Shaping a nanobody for a DUF4406 domain-containing protein

How can a binder cover greasy side chains while accommodating the charges beside them? That is the problem on this DUF4406 domain-containing protein, whose helices present methionine, leucine and valine among glutamate, arginine and lysine.

Target sequence: MRVIYIAGKYRDTTSIDKLNNINHHTRVAYKLLLEGWAVFSPIMNTAHFDDLSQEIIMSNDLEILSRCDAIYVLNNWEDSRGAKMELAVARKLKMEIYYEENIKQAKMLKGGER

Starting nanobody: QVQLQESGGGLEQAGDSLRLSCAASGLTFSNGAMGWFRQAPGKEREFVAYIEFSDGSTYYTNSVKGRFTISRDNAKNTVYLQMNSLKPEDTAVYYCARMLWNGRLTGAELYWYWGQGTQVTVSS

Here is the predicted structure of the unmutated complex.
């Protein structure tokens, strides 16, 4: 069974946006489990450790990433310093890279029906 | 909170020596790595030297091998770059940088923390 690492935005300016980011990781993790992956989400792993420094969390996450077979990059990754670092490391390690599809443009065209 | 502070830059003549220091606060030298980069005017930032803290392994870009030595003092949380046999082409702003993972990687995008830089100028 191959292991996939989810990279995407976690930290945000409001607690609601942070919760939305956690839920995004959760939905993707669920999907990837159904597709037959072993799944690691750094967000789901360390969500309760808000008092730990970023360097401790990032060091931990990069070590685990290096032991995975693939990275799954969420479509908000460009807004996340951590996700950018994870992707850069994955490229240097020549890991298999998957990108989440961007559906943002299609959604915006239907603003009146929501 | 991690902070990196370079010091020891200055004006030197070709053939002279200079020692740069990078004081780190907010972390220990037990894991990860520290590197030195430099940027000459109008050029991209380039890798100079690297030290891995787990085993003390070092690596140098070819243009400085045999002239520059990276070292560490764990008690002072400081990394040094000893620069011997300076050449005018060594003129640049020198940055220290911190990598949070123990991989032997030299790309600037892989370094999480950066210092402000210290100017080294070598006249002929």
């Amino acid at each position: 069974m191959r292991v996939i690492y989810i990279a995407g935005k976690y930290r945000d300016t409001t607690s609601i946006d942070k919760l939305n980011n956690i839920n995004h990781h959760t939905r993707v993790a669920y999907k990837l489990l159904l597709e037959g992956w072993a799944v690691f989400s750094p967000i789901m792993n360390t969500a309760h450790f808000d008092d730990l420094s970023q360097e401790i969390i990032m060091s931990n996450d990069l070590e685990i990433l290096s032991r995975c077979d693939a990275i799954y990059v969420l479509n908000n990754w460009e807004d996340s310093r951590g996700a950018k670092m994870e992707l850069a490391v994955a490229r240097k390690l020549k890991m298999e890279i998957y990108y989440e599809e961007n559906i943002k443009q299609a959604k915006m065209l239907k603003g009146g029906e929501r | 909170q991690v902070q990196l502070q370079e010091s020891g830059g200055g004006l030197e003549q070709a053939g002279d020596s200079l020692r740069l220091s990078c004081a780190a606060s907010g972390l220990t030298f037990s894991n990860g790595a520290m590197g030195w980069f430099r940027q000459a005017p109008g050029k991209e930032r380039e890798f100079v030297a690297y030290i891995e803290f787990s085993d003390g392994s070092t690596y140098y870009t070819n243009s400085v091998k045999g002239r520059f030595t990276i070292s560490r003092d764990n008690a002072k949380n400081t990394v040094y770059l000893q620069m011997n046999s300076l050449k005018p082409e060594d003129t640049a702003v020198y940055y220290c940088a911190r990598m949070l993972w123990n991989g032997r990687l030299t790309g600037a995008e892989l370094y999480w923390y950066w210092g402000q830089g210290t100017q080294v100028t070598v006249s002929s």

None of these binders has been made or assayed, so all structures and binding effects are predictions. Numbering runs sequentially along each chain, without an antibody scheme. Every residue named from 53 to 93 is the target's, and all others are the binder's. Each mutant is built from and compared with the incumbent, the best design so far.

What do Tyr111Gly and Trp112Asp do in the binder's CDR3 loop? They are expected to hurt badly. Trp112 lies against target Met58, Arg81, Gly82 and Met85, while Tyr111 grazes Met85. The mutant cannot be placed reliably, so lost aromatic packing is only a plausible explanation.

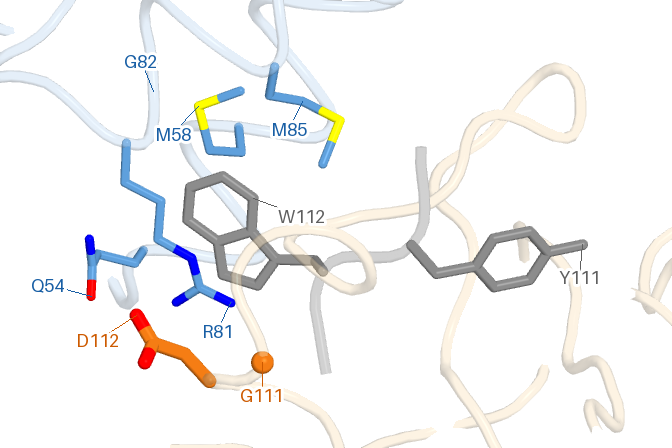
Tyr111Gly and Trp112Asp are overlaid on the earlier pose, with old side chains gray, new ones orange, and target residues including Met58, Arg81 and Met85 blue. The close-ups each come from a single predicted structure, whose polar contacts are dashed; the text goes by what most predictions agree on, which may be fewer bonds.

How do Trp101Leu and Trp112Tyr fare? Predicted binding is about the same, and the incumbent stays. Leu101 keeps target Leu62 and Val89 but gives up Glu63, Ser66 and Leu93. Tyr112 retains most of tryptophan's contacts and adds a hydrogen bond to Gln54, perhaps offsetting those losses.

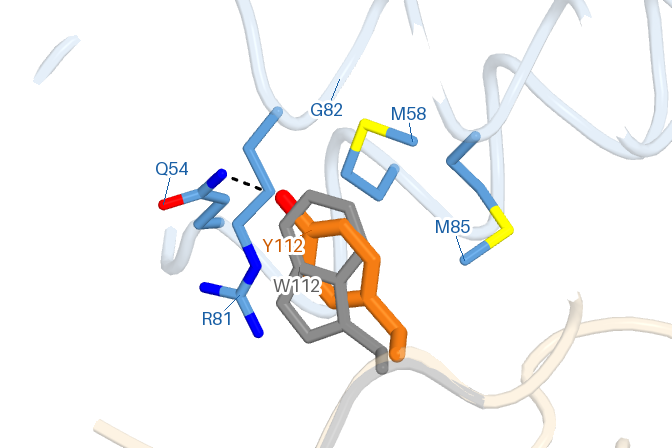
Trp112Tyr is shown with target Gln54, Met58, Arg81 and Met85.

What about Leu100Tyr with Tyr113Gln? This mutant is predicted to bind worse. Leu100 rests on target Glu55 and Met58, with a backbone hydrogen bond to Ser59, whereas Tyr113 is peripheral. Tyrosine may fit poorly at 100, but there is no dependable pose to show it.

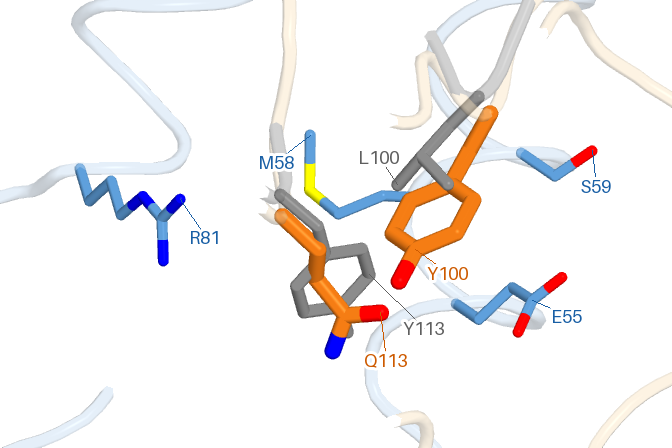
Leu100Tyr and Tyr113Gln appear beside target Glu55, Met58, Ser59 and Arg81.

What follows from Trp101Ile and Leu110Val? The pair is expected to help, and becomes the incumbent. Ile101 keeps target Leu62 and Val89 but loses the hydrogen bond to Glu63. Val110 holds Ala88 and Val89 without reaching Lys92, and binder Glu109 settles against Ala88. Both smaller side chains still meet nonpolar partners, though the contacts do not clearly explain the gain.

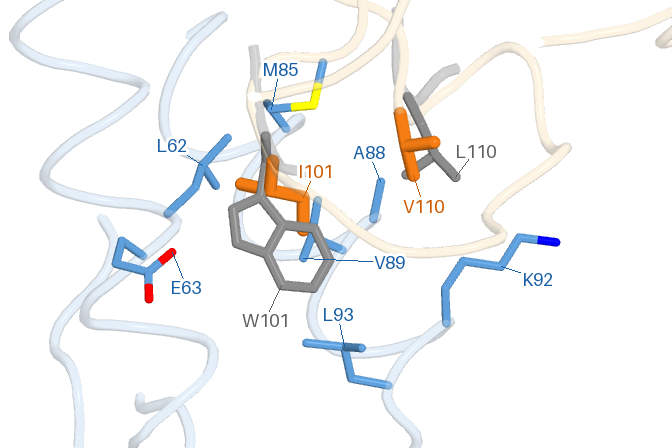
Trp101Ile and Leu110Val are drawn with target Leu62, Ala88, Val89 and Lys92.

How does Glu52Arg combine with Val110Leu? The mutant is predicted to bind worse and is dropped. Leu110 regains target Lys92, while binder Glu109 leaves Ala88. Position 52, in CDR2, makes no lasting contact with either side chain, and neither mutation can be blamed alone.

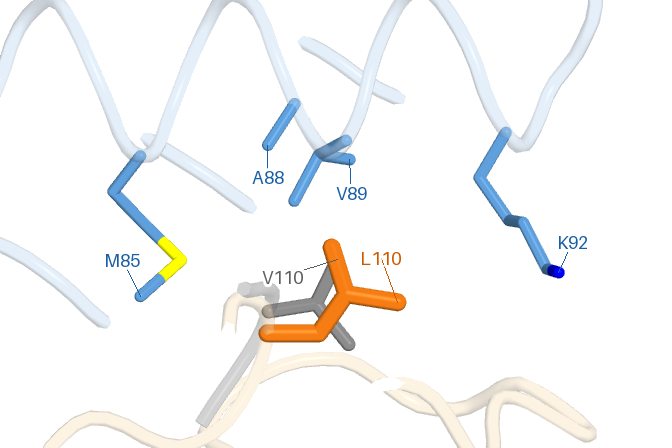
Val110Leu is shown against target Ala88, Val89 and Lys92.

And Met99Gly with Val110Leu? This pair is expected to help, and both carry forward. Leu110 again reaches target Lys92, binder Glu109 loses a salt bridge to that lysine, and binder Thr28 gains a backbone hydrogen bond to Glu55. The previous mutant shares Val110Leu, so the difference lies with the partner mutations. Position 99 has no stable target contact, but glycine may let CDR3 bend more favorably.

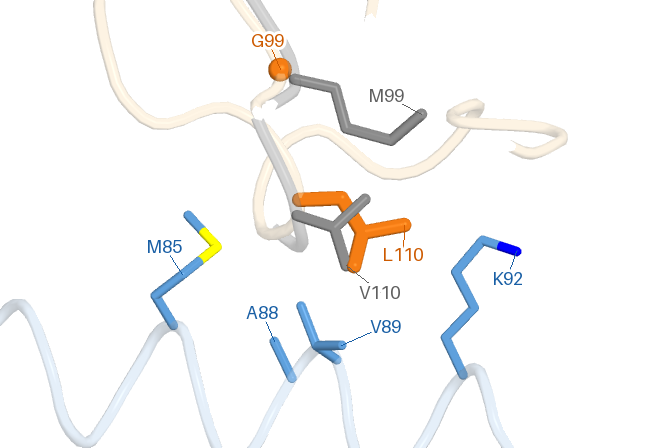
Met99Gly and Val110Leu appear with target Met85, Ala88, Val89 and Lys92.

What happens with Glu52Arg and Ile101Trp? The mutant is predicted to bind better and takes over as incumbent. The restored tryptophan covers target Leu62, Val89 and Lys92, extends to Leu93 and hydrogen-bonds to Ser66. Binder Leu100 recovers its bond to Ser59, and Thr106 bonds to Lys92. A broad ring with a hydrogen-bond donor plausibly suits this mixed patch, although Arg52, still without steady contact, may contribute indirectly.

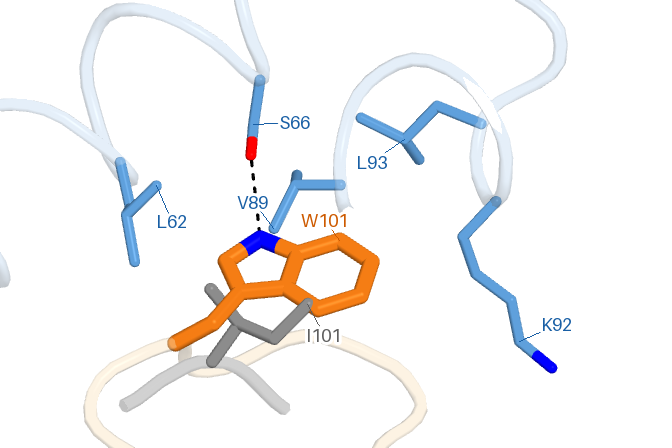
Ile101Trp is drawn among target Leu62, Ser66, Val89, Lys92 and Leu93.

Where do Leu27His and Tyr113Asp lead? They are expected to make little difference and are not kept. In CDR1, His27 loses leucine's faint touch on target Glu55. Asp113 forms a salt bridge with Arg81 but sits near the negative Glu55, so attraction and repulsion may cancel.

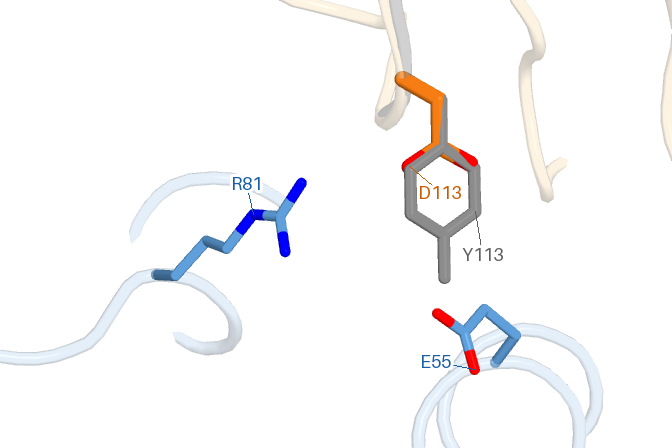
Tyr113Asp is shown with target Glu55 and Arg81.

What is the effect of Phe29Arg with Leu100Val? Together they are expected to hurt. Unlike phenylalanine, Arg29 engages target Glu55, Ile56 and Ser59. Val100 still touches Glu55 and Met58 but packs against Ser59 without the backbone bond. The added CDR1 contacts may not repay the loss of leucine's shape or a structural role of Phe29.

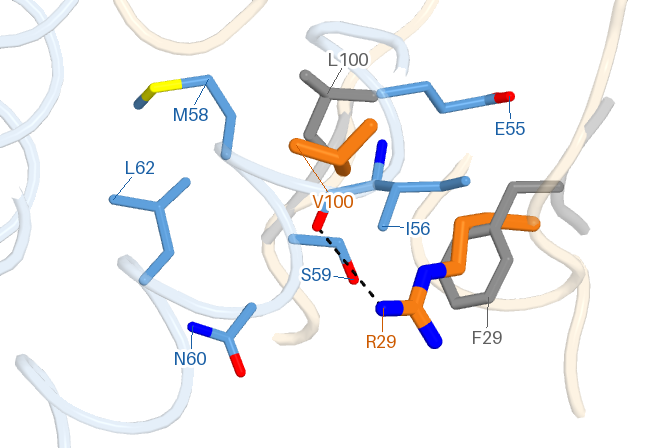
Phe29Arg and Leu100Val appear near target Glu55, Ile56, Met58 and Ser59.

How about Phe29Ser and Trp101Leu? This mutant is predicted to bind far worse. Ser29 gains hydrogen bonds to target Glu55 and Ser59, but Leu101 retains only Val89, and the bonds from binder Leu100 and Thr106 disappear. Lost coverage may matter here, yet smaller residues at 101 are tolerated in earlier mutants, so any such cost depends on context.

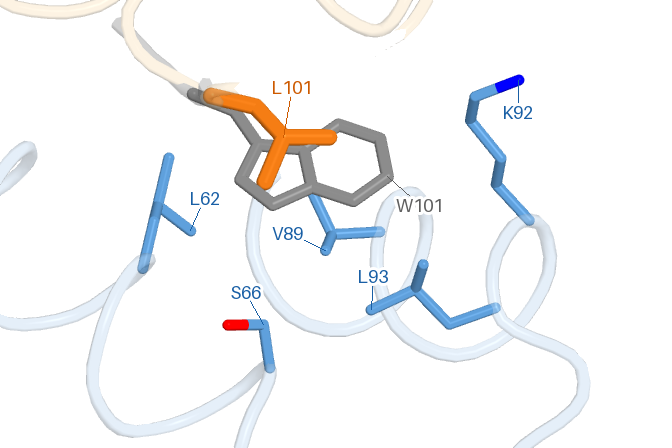
Trp101Leu is drawn with target Leu62, Ser66, Val89 and Leu93.

What do Asn102Pro and Arg104Gly bring? They are expected to hurt. Asn102 only brushes target Glu63. Gly104 removes a positive charge near Lys92, but also most of arginine's packing there. Hydrogen bonds to Ser59, Ser66 and Lys92 vanish, suggesting that the pair reshapes the loop.

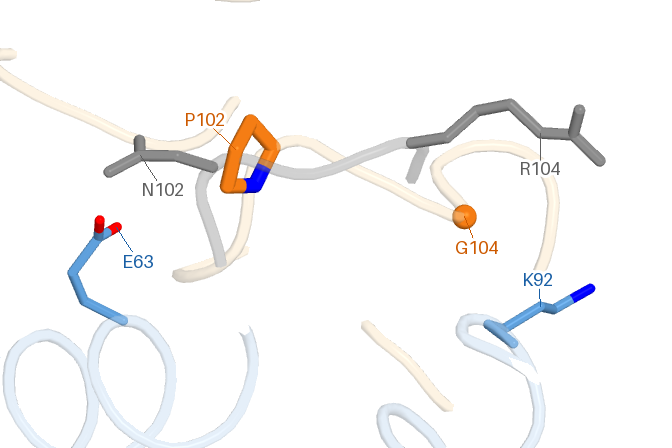
Asn102Pro and Arg104Gly are shown beside target Glu63 and Lys92.

How does the binder take Arg98Pro with Glu109Gln? It is predicted to bind much worse. Pro98 loses arginine's salt bridge to target Glu55, while position 109 stays marginal. Binder Trp101 and Trp112 also lose their bonds to Ser66 and Arg81, so backbone distortion may compound the missing charge.

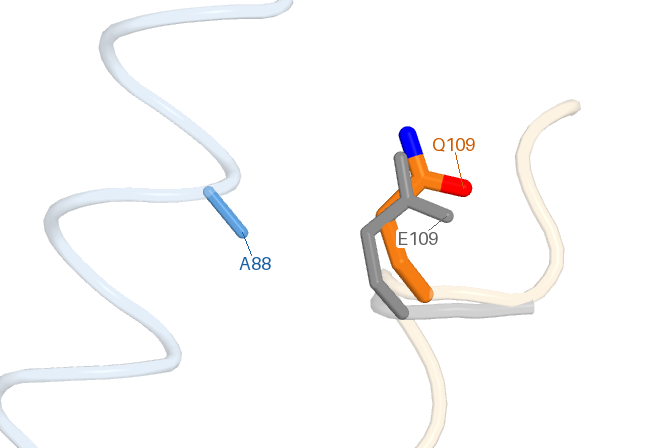
Glu109Gln appears with target Ala88.

What comes of Leu100Val and Asn102Gly? The combination is expected to hurt. Val100 keeps target Glu55, Met58 and, this time, the backbone bond to Ser59, while Gly102 loses a glancing contact with Glu63. These contacts leave the decline unexplained, although both Val100 mutants fall behind.

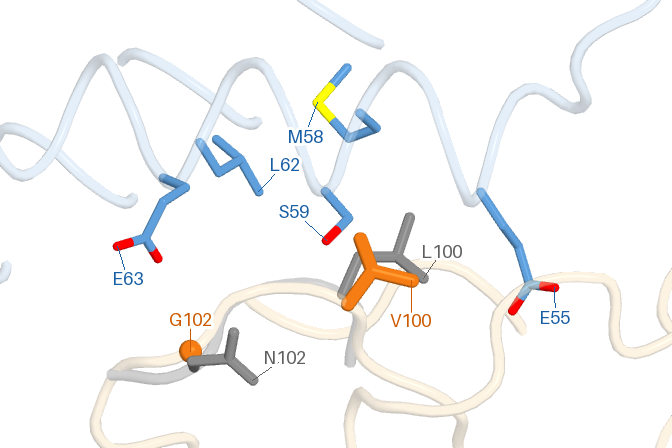
Leu100Val and Asn102Gly are drawn with target Glu55, Met58, Ser59 and Glu63.

What if Phe29Thr accompanies Leu110Val? Predicted binding is essentially unchanged, and the incumbent remains. Thr29 gains a contact with target Glu55, and binder Thr28 bonds to Ser53 and Glu55. Val110 and Thr106 both let go of Lys92, possibly balancing the CDR1 gains.

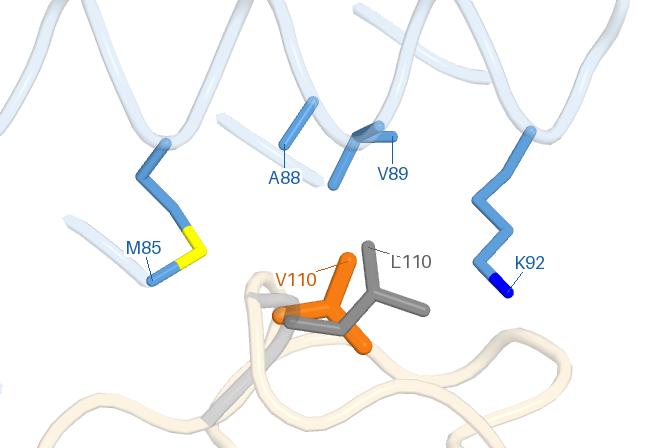
Leu110Val is shown near target Ala88, Val89 and Lys92.

How do Arg98Val and Leu100Ser perform? The mutant is predicted to bind far worse. Val98 cannot form the salt bridge to target Glu55, and Ser100 touches Met58 and Ser59 but no longer Glu55. Both mutants lacking Arg98 fall steeply, which supports a role for that charge pair without isolating it.

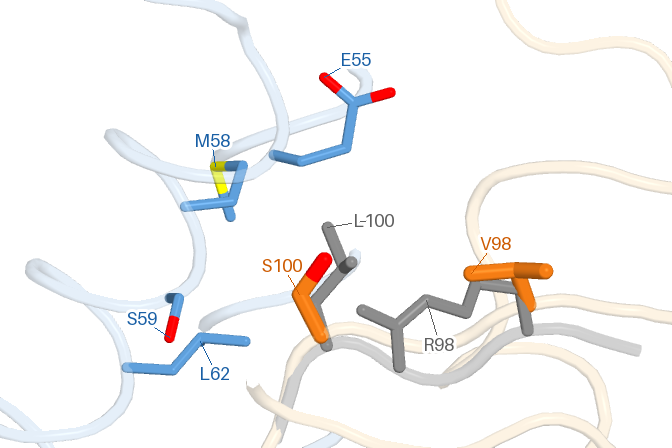
Arg98Val and Leu100Ser appear with target Glu55, Met58 and Ser59.

What about Tyr111Thr alongside Trp112Tyr? They are expected to hurt greatly. Tyr112 keeps target Arg81 and Met85 but loses Met58 and Gly82, while position 111 only skims Met85 either way. Since an earlier mutant tolerates Tyr112, the loss may reflect the changed background or a supporting role for the Tyr111 ring.

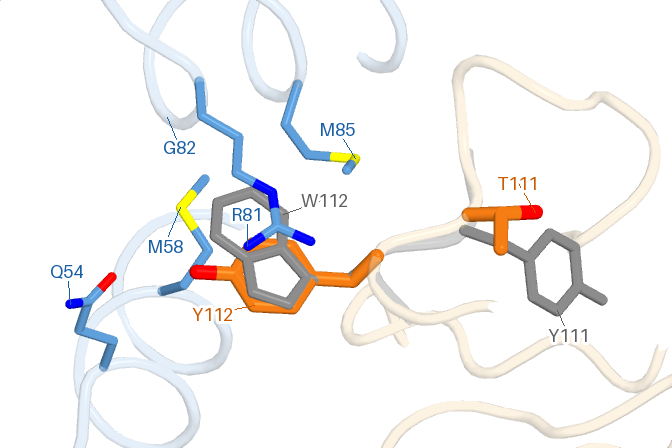
Tyr111Thr and Trp112Tyr are drawn with target Met58, Arg81, Gly82 and Met85.

What results from Arg104Tyr and Trp112Asp? This mutant is predicted to bind much worse. Tyr104 removes the like charge beside target Lys92 but scarcely reaches it. Asp112 gives up tryptophan's packing and backbone bond, merely grazing Arg81 and Met85. A small carboxylate probably cannot replace a ring against methionines, even with an arginine nearby.

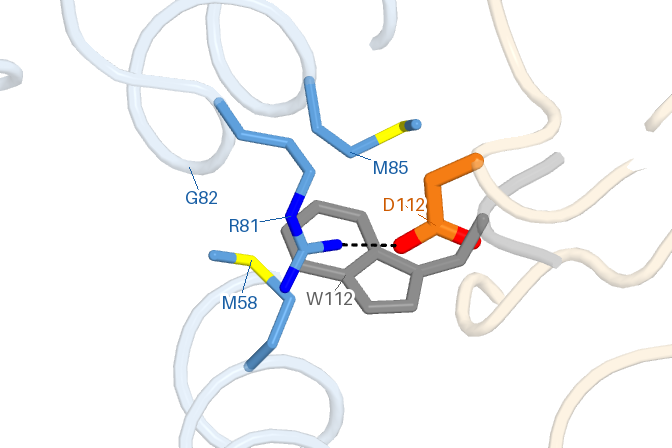
Trp112Asp is shown with target Met58, Arg81, Gly82 and Met85.

The best design overall is the incumbent established by Glu52Arg and Ile101Trp: QVQLQESGGGLEQAGDSLRLSCAASGLTFSNGAMGWFRQAPGKEREFVAYIRFSDGSTYYTNSVKGRFTISRDNAKNTVYLQMNSLKPEDTAVYYCARGLWNGRLTGAELYWYWGQGTQVTVSS

It is predicted to bind far better than the start, with moderate confidence in the modelled interface. Because positions 101 and 110 return to their original residues, only Glu52Arg and Met99Gly distinguish it. Neither steadily touches the target, so their joint benefit is presumably indirect, perhaps through loop shape.

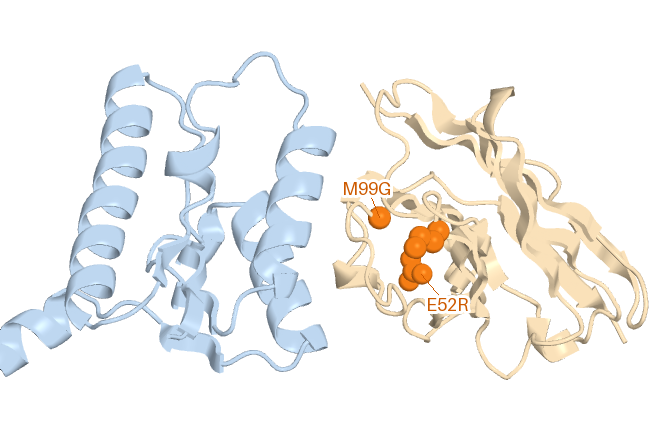
The final complex shows the target in pale blue, the binder in pale orange, and side chains that differ from the start as orange spheres.

What, then, does this target want? The predictions favor an interface carried by CDR3: positive Arg98 facing target Glu55, leucine at 100 against Met58, and a large aromatic at 112 over Met58, Arg81 and Met85. They favor a hydrophobic residue at 101 over Leu62 and Val89, preferably tryptophan in the final background, and leucine or valine at 110 against Ala88 and Val89. Behind these contacts, they favor Gly99 together with Arg52.

With the caution that every mutant carries paired mutations, the predictions argue against aspartate at 112, against replacing Arg98, Leu100, Asn102 or Tyr111, and against trading CDR3's fit for extra CDR1 contacts.